The target is a tetratrico peptide repeat group 5 domain-containing protein from Bacillales.

Target sequence: MQKKFVDLAMKGLNMLDNHEQSYLLYQKGLLEFEKNEFQNALNCFIKSNQLSEHSRTYARIYECLLKLGKELEAKPYIKTAYTQNPKQDKVAIQYAESLILEGKSELAIDIIEKILRRNKTYNPARKLLEQIRYEIT

Starting nanobody (VHH), numbered sequentially along the chain: EVQLVESGGGLVQAGGSLRLFCAASGFTVSDYRIAWLRQAPGKRREWVALITPKGELFYADSVKDRFTISRDNAKNTVSLQMNSLKPEDTAIYFCARAEGVLVKLWGQGTQVTVSS

The two are predicted to dock like this:
């Protein structure tokens, strides 16, 4: 009884610490990214995501890896970000862009059209769809 | 006068090689993402290869290990060496300047035809 209660209390305390540390690491990652310190930003976002996992943090890891020229390594991160939150338009367009480079334009079109059904005036999706349609004809 | 001009296309037998060139004017190629795309008859235009300002490279799976993109900063050109060509590589090849995957400047294209 007493040991199980202490173990449960320690898990609750660790959860609170992890969320606060994750938030601070995410904010530090944003500051490093603004300074173009992309390896430092990547390290911060990875640590942040290990403490408290978020779709937005997977998307930031993707962006850092692109800036570092590691496109192949970056692909699983944007796919995971999209899978966790497919209705966030920025993440969805980033995943669609990744699919276009892979030659999977039909899958990308499906995603872009879902974005435009939710938000008909989302310019990144409109511009990309216009380009894809031009490339078909 | 900002433009991209492709050259080096032509007819080649399967197994052969060609080298495409893309000459840029009005801007410095090393400042931009420069790519080769191709469009085969009845198909969508697809990304073939690209080079970033930092010199990082991407290749489509269908051309990996056969094609090589390179940049000559002194001549302000980007080239595509195409080896072990297959009939499936028959297409119009375009040089492009891009921001992400959004093409901002297209060349006119050069025809590559691979006969069996």
């Amino acid at each position: 009884m007493q040991k199980k209660f202490v173990d449960l209390a320690m898990k609750g305390l660790n959860m609170l610490d992890n969320h606060e540390q994750s938030y601070l690491l995410y904010q530090k990652g944003l500051l490093e990214f603004e300074k173009n310190e992309f390896q430092n930003a990547l390290n911060c976002f990875i640590k942040s995501n290990q403490l408290s996992e978020h779709s937005r943090t997977y998307a930031r890891i993707y962006e850092c890896l692109l800036k570092l020229g590691k496109e192949l390594e970056a692909k699983p991160y944007i796919k995971t970000a999209y899978t966790q939150n497919p209705k966030q338009d920025k993440v969805a367009i980033q995943y669609a862009e990744s699919l276009i480079l892979e030659g999977k334009s039909e899958l990308a079109i499906d995603i872009i059209e879902k974005i435009l059904r939710r938000n008909k005036t989302y310019n990144p999706a409109r511009k990309l769809l216009e380009q894809i349609r031009y490339e078909i004809t | 006068e900002v433009q991209l001009v492709e050259s080096g296309g032509g007819l080649v037998q399967a197994g052969g090689s060609l080298r495409l060139f893309c000459a840029a004017s009005g801007f410095t190629v090393s400042d931009y993402r420069i790519a080769w795309l191709r469009q085969a008859p009845g198909k969508r235009r697809e990304w073939v290869a690209l080079i970033t300002p930092k010199g990082e490279l991407f290749y489509a799976d269908s051309v990996k290990d056969r094609f090589t993109i390179s940049r000559d900063n002194a001549k302000n050109t980007v080239s595509l060496q195409m080896n072990s060509l297959k009939p499936e590589d028959t297409a119009i090849y375009f040089c492009a300047r891009a921001e992400g995957v959004l093409v901002k400047l297209w060349g006119q294209g050069t025809q590559v035809t691979v006969s069996s």

All structures and outcomes described here are computed rather than measured, and real binding may differ.

## Candidate 1: G100Y

G100Y, in CDR3, yields a binder predicted to grip the target less firmly than the starting design. The binder's G100 makes no steady contact with the target, and with tyrosine in its place the model cannot position the binder with confidence. Replacing glycine adds bulk and restricts the backbone, and either change might disturb the loop in this setting. The starting design remains the current lead.

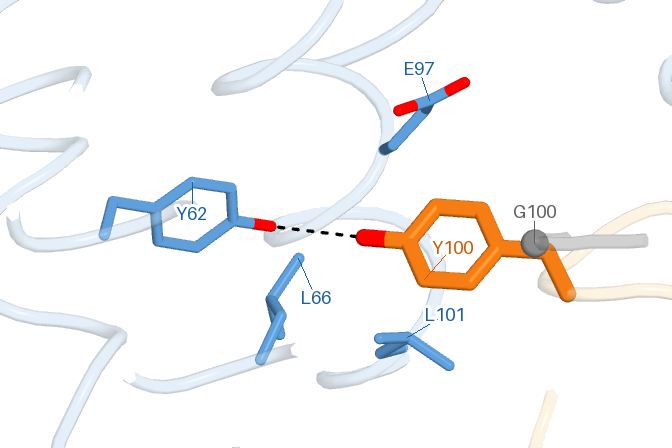
G100Y near target residues Y62, L66, E97 and L101, with the old side chain in gray, the new one in orange and the target's residues in blue. Here and below, any dashes link polar atoms that lie close in one sampled model; the discussion ignores those that don't recur across predictions.

## Candidate 2: L102V

Carrying L102V, also in CDR3, the binder is predicted to be impaired in binding relative to the current lead. Its L102 only grazes the target's K127 and Q131, and the valine variant has no reliable docking arrangement. Valine is shorter than leucine and branches closer to the backbone, so it may lose that reach or alter the loop's shape. Leucine stays.

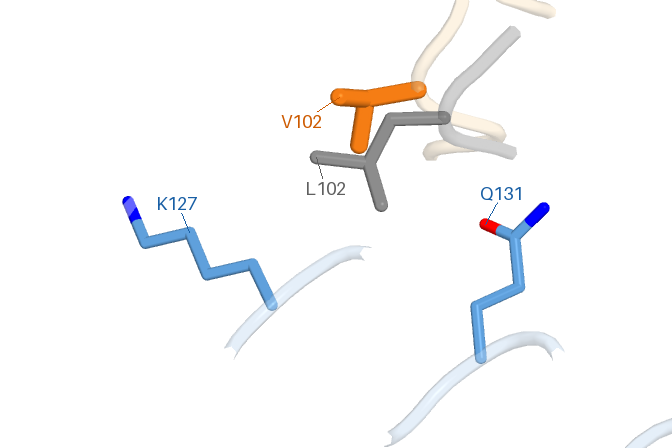
L102V laid onto the earlier design's pose, with target residues K127 and Q131.

## Candidate 3: L50Y

After L50Y, in CDR2, the binder is expected to hold on to the target more tightly than the current lead does. The binder's L50 lies at the edge of contact with the target's E71 and L101. Y50 packs against both and forms a hydrogen bond to E71. Tyrosine seems well matched to this mixed surface, offering a ring for the nonpolar leucine and a hydroxyl for the carboxylate.

The surrounding interface shifts as well. The binder's K54 now packs on the target's G69, its F58 rests against the target's K75, and its D61 forms a salt bridge with the target's K104. Meanwhile the binder's V103 gives up its packing and backbone hydrogen bond with the target's Q131. L50Y is carried forward in the current lead.

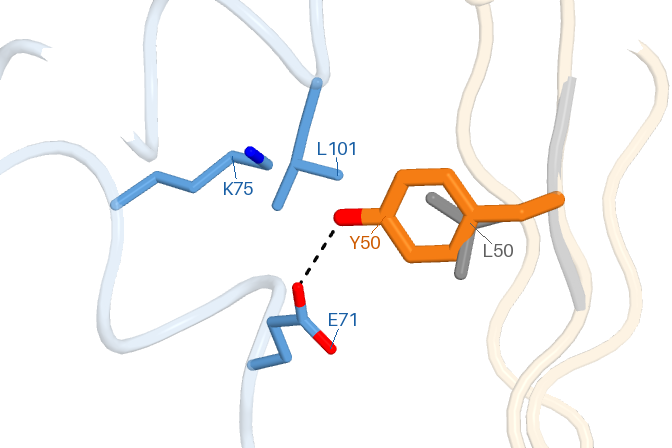
L50Y with target residues E71, K75 and L101, the old binder laid onto the new pose.

## Candidate 4: V103N

The predicted outcome of V103N, in CDR3, is a large loss of binding to the target. In the current lead the binder's V103 only brushes the target's Q131, yet with asparagine the model finds no convincing complex. So faint a contact does not explain the loss. One possibility is that the nonpolar valine supports the binder's own structure in a way that a polar amide cannot. The substitution is dropped.

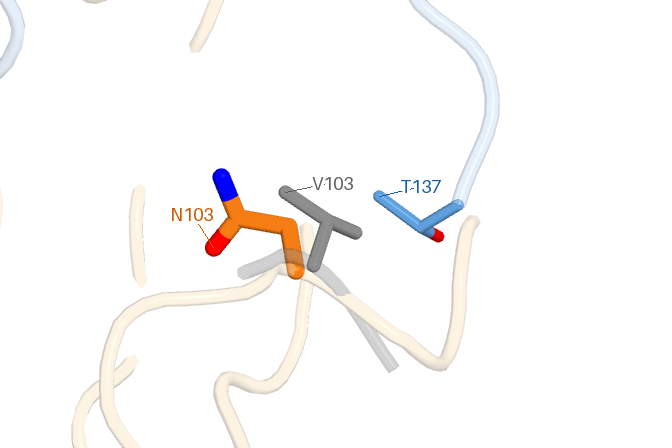
V103N laid onto the earlier design's pose, with target residue T137.

## Candidate 5: R33K

As a result of R33K, in CDR1, predicted affinity holds at about the level of the current lead. The binder's R33 forms a salt bridge with the target's E71, and K33 does the same. Both side chains are long and positively charged, which suggests that reaching the carboxylate with a charge matters more than the particular shape of arginine. With no clear gain, the current lead keeps R33.

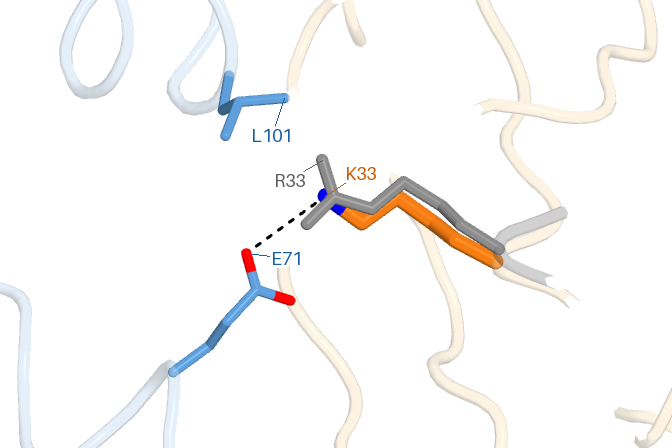
R33K with target residues E71 and L101.

## Candidate 6: V103L

V103L yields a binder predicted to grip the target far less firmly than the current lead. The slight contact between this CDR3 valine and the target's Q131 gives way to a complex that cannot be modelled with confidence. Leucine is nonpolar too, so hydrophobic character alone is evidently not enough. Its greater length or different branching may fit the loop poorly, and valine is retained.

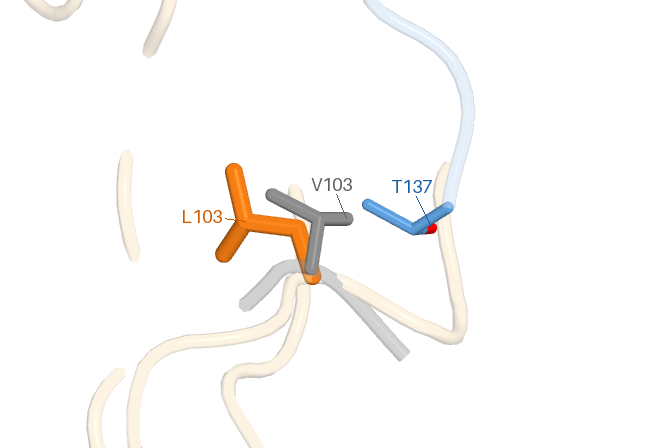
V103L laid onto the earlier design's pose, with target residue T137.

## Candidate 7: V103T

Carrying V103T, the binder is predicted to be severely impaired in binding relative to the current lead. Threonine has nearly the shape of valine, with a hydroxyl replacing a methyl group, but it too leaves the binder without a dependable position on the target. Valine's marginal contact with the target's Q131 offers no explanation. Taken with V103L, the result suggests that this position needs both valine's shape and its nonpolar surface. The current lead is unchanged.

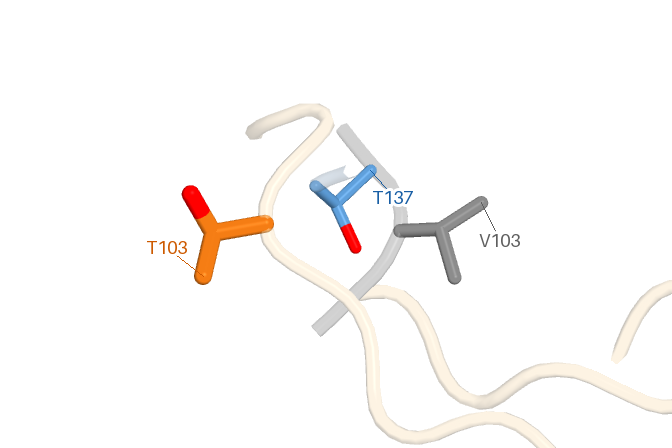
V103T laid onto the earlier design's pose, with target residue T137.

## Candidate 8: K54V

After K54V, in CDR2, the binder is expected to hold on to the target more loosely than the current lead does. The binder's K54 forms a hydrogen bond to the backbone of the target's L68 and packs on G69, where a helix ends in a loop. With valine, the binder's placement becomes uncertain. Helix ends of this kind often expose carbonyl oxygens that suit a long, positively charged donor, and valine's side chain has neither the reach nor the donor. Lysine stays.

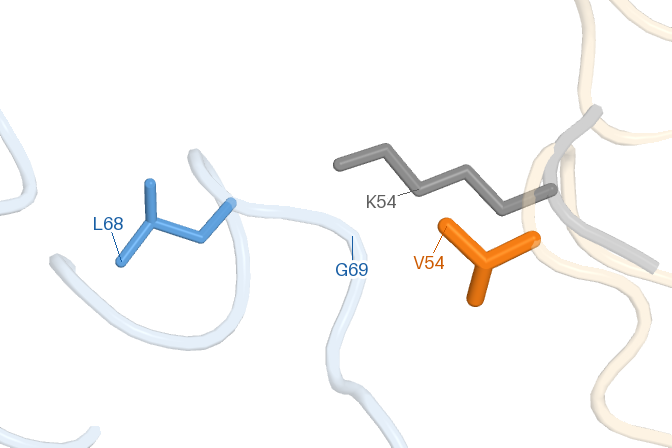
K54V with target residues L68 and G69.

## Candidate 9: V103S

The predicted outcome of V103S is a large loss of binding to the target. Serine is smaller and more polar than valine, and again no trustworthy complex emerges. Since V103 has so little contact with the target's Q131, a role in shaping CDR3 remains a plausible reading of all the substitutions here so far. A residue can matter greatly while hardly meeting the target. V103 is kept.

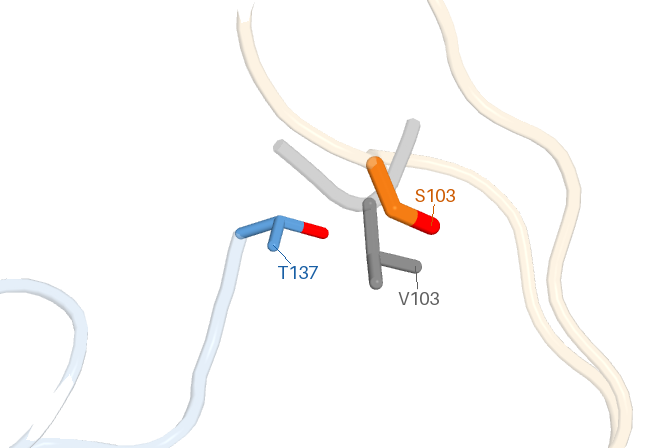
V103S laid onto the earlier design's pose, with target residue T137.

## Candidate 10: F58N

As a result of F58N, in CDR2, predicted affinity increases over that of the current lead. The binder's F58 packs on the target's E71, L72 and K75, whereas N58 packs only on L72. The binder's K54 also loses its packing on the target's G69.

Because contacts are only lost, they do not account for the gain. A small polar amide may sit more comfortably than a phenyl ring beside the charged E71 and K75, or may leave the neighboring residues more room to settle. The current lead now carries L50Y/F58N.

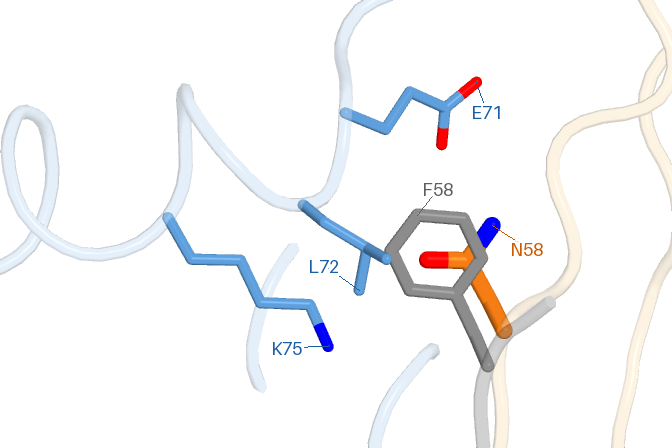
F58N with target residues E71, L72 and K75.

## Candidate 11: V101I

V101I, in CDR3, yields a binder predicted to grip the target less firmly than the current lead. The binder's V101 packs on the target's E97 and L101, and makes a backbone hydrogen bond to Q131. Isoleucine preserves all of this and also reaches the target's L128.

Elsewhere, the binder's D61 packs on the target's K104 but comes close to the target's E102, which is negatively charged like itself. The larger side chain may nudge the binder into a position where that repulsion outweighs the added packing. Valine is retained.

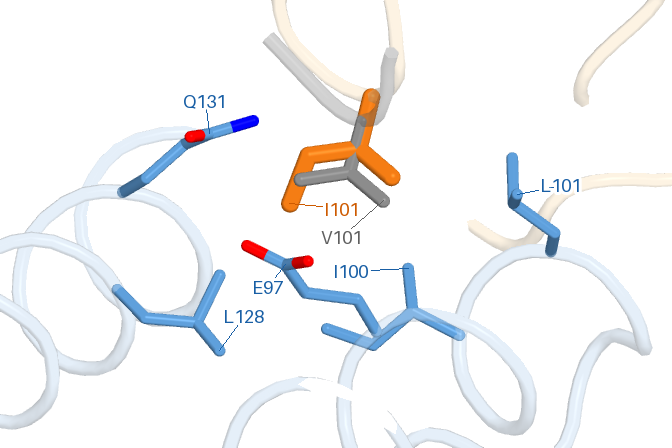
V101I with target residues E97, I100, L101, L128 and Q131.

## Candidate 12: G100Y

Carrying G100Y, now on the L50Y/F58N background, the binder is predicted to be improved in binding relative to the current lead. Its G100 makes only glancing contact with the target's L101. Y100 packs on the target's L66, E97 and L101 and forms a hydrogen bond to Y62, so the ring covers nonpolar surface while the hydroxyl finds a polar partner. The binder's N58 also gains a hydrogen bond to the target's K75.

The same substitution was unfavorable in candidate 1. The intervening CDR2 changes may have seated the binder so that tyrosine fits, though these candidates do not show whether L50Y, F58N or both are needed. The current lead becomes L50Y/F58N/G100Y.

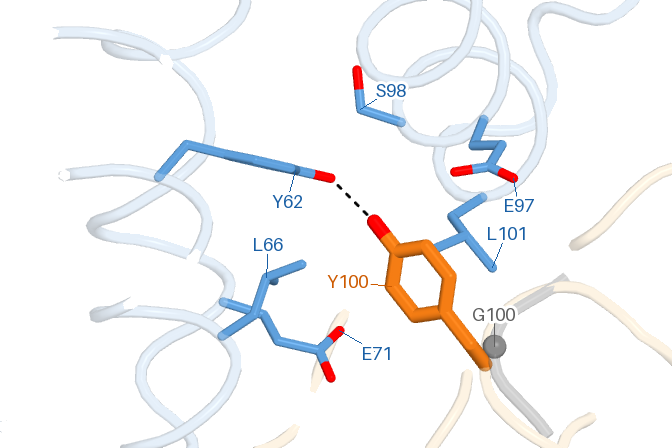
G100Y with target residues Y62, L66, E71, E97, S98 and L101.

## Candidate 13: Y50L

After Y50L, which restores the original CDR2 residue, the binder is expected to hold on to the target far more loosely than the current lead does. The hydrogen bond to the target's E71 disappears, and packing on E71 and L101 dwindles to a light touch. The binder's E46, in the framework, also loses its hydrogen bond to the target's S105.

The binder's V103 recovers its packing and backbone hydrogen bond with the target's Q131, reversing the exchange seen in candidate 3, but this does not compensate. The reversion shows that Y50 still matters to the prediction with N58 and Y100 present, and it stays.

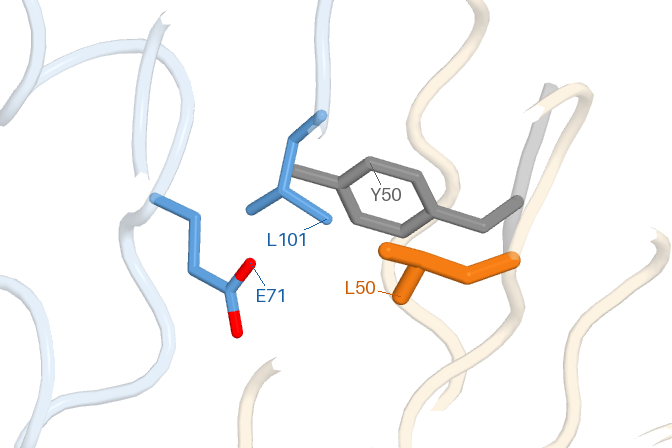
Y50L with target residues E71 and L101.

## Candidate 14: R33L

The predicted outcome of R33L is a large loss of binding to the target. Leucine cannot form the salt bridge that this CDR1 arginine makes with the target's E71, and the model no longer settles on a complex. Since lysine was tolerated in candidate 5, the positive charge is probably the essential feature. R33 remains.

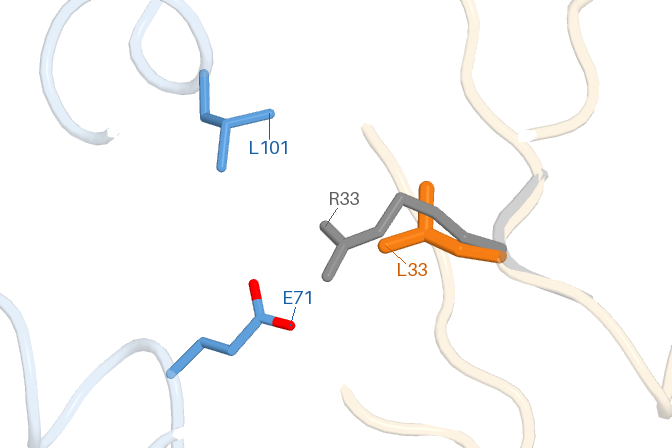
R33L laid onto the earlier design's pose, with target residues E71 and L101.

## Candidate 15: V103L

As a result of V103L, this time on the L50Y/F58N/G100Y background, predicted affinity decreases sharply. The binder's V103 now has no steady contact with the target, yet leucine again prevents a confident placement. Unlike G100Y, this substitution fares no better in a new setting, which fits the idea that valine serves the binder's own conformation. The current lead keeps it.

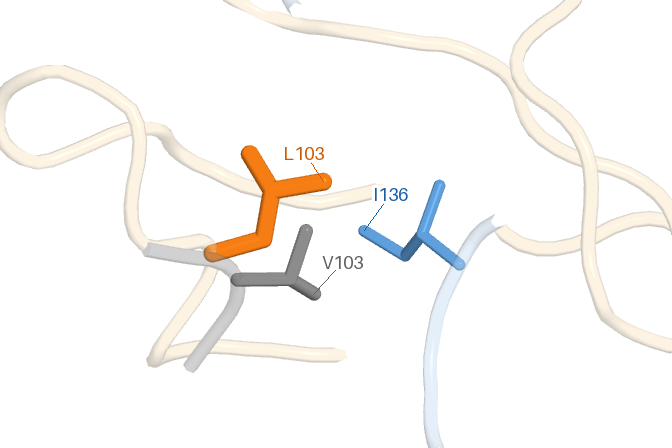
V103L with target residue I136.

## Candidate 16: K104P

K104P, in the binder's CDR3, yields a design predicted to grip the target far less firmly than the current lead. This lysine has no lasting contact with the target, so lost contacts cannot explain why the variant has no well-defined bound position. Proline restricts backbone rotation and removes an amide hydrogen, which could distort the loop that presents the binder's Y100 and V101. The substitution is dropped.

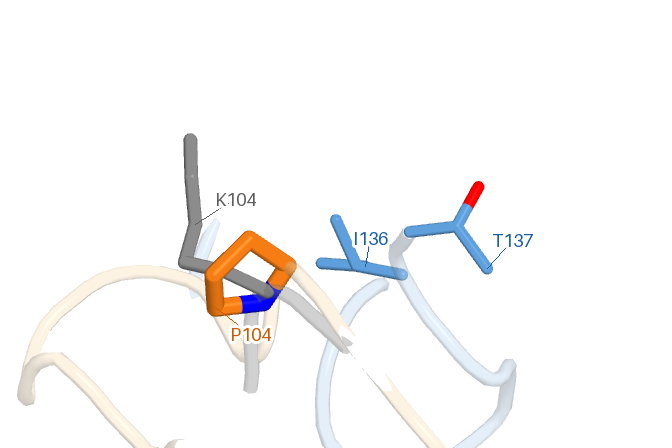
K104P laid onto the earlier design's pose, with target residues I136 and T137.

## Candidate 17: E56S

Carrying E56S, in CDR2, the binder is predicted to be impaired in binding relative to the current lead. Its E56 packs on the target's K70, E71 and L72 and forms a hydrogen bond to the backbone of E71, despite lying near that residue's negative charge. S56 only skims the target's G69, E71 and L72. The binder's K54 also moves its hydrogen bond from the backbone of the target's L68 to that of K67. Relieving the repulsion apparently does not repay the lost packing and hydrogen bond, so glutamate stays.

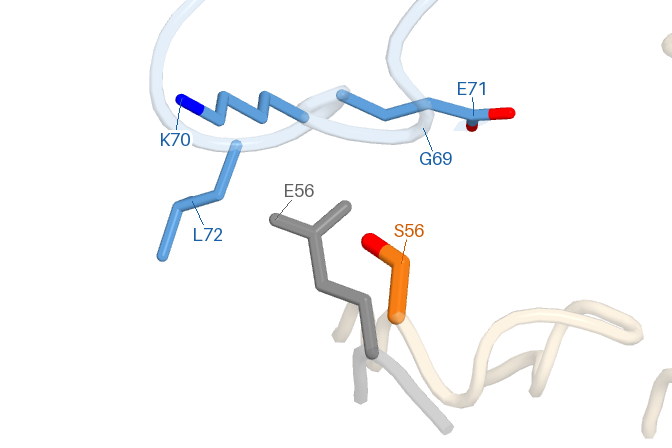
E56S with target residues G69, K70, E71 and L72.

## The resulting design

The best design overall carries L50Y/F58N/G100Y. It is predicted to bind far better than the starting nanobody, although its modelled interface is only moderately confident.

Final sequence: EVQLVESGGGLVQAGGSLRLFCAASGFTVSDYRIAWLRQAPGKRREWVAYITPKGELNYADSVKDRFTISRDNAKNTVSLQMNSLKPEDTAIYFCARAEYVLVKLWGQGTQVTVSS

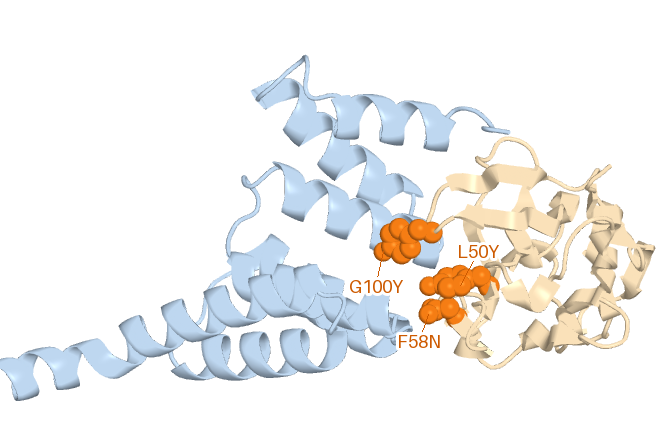
The whole final complex, with the target in pale blue, the binder in pale orange and the side chains that differ from the start as orange spheres.

## What the predictions favor

The modelled interface centers on the target's E71 and L101. The predictions favor a positive side chain at binder position 33, arginine or lysine, to pair with E71, and tyrosine at 50 to bond with E71 while packing on L101. Once Y50 and N58 are in place, they also favor tyrosine at binder position 100, which covers the target's L66, E97 and L101 and bonds to Y62.

Along the target's stretch from L68 to K75, the preferred binder residues are polar: K54 and E56, which reach the target's backbone, and N58 in place of an aromatic ring. In CDR3, the predictions favor the binder's original V101 and L102, which lie against the target's Q131. Framework contacts, including the binder's W47 on the target's I100 and L101 and its D61 with the target's K104, complete the interface but were not tested by substitution.

The changes to avoid in the binder are removing the charge at 33, returning to leucine at 50, shortening 54, 56 or 102, and enlarging 101. The predictions also strongly disfavor proline at 104 and every tested replacement of V103, even though these positions make no steady contact with the target in the final design.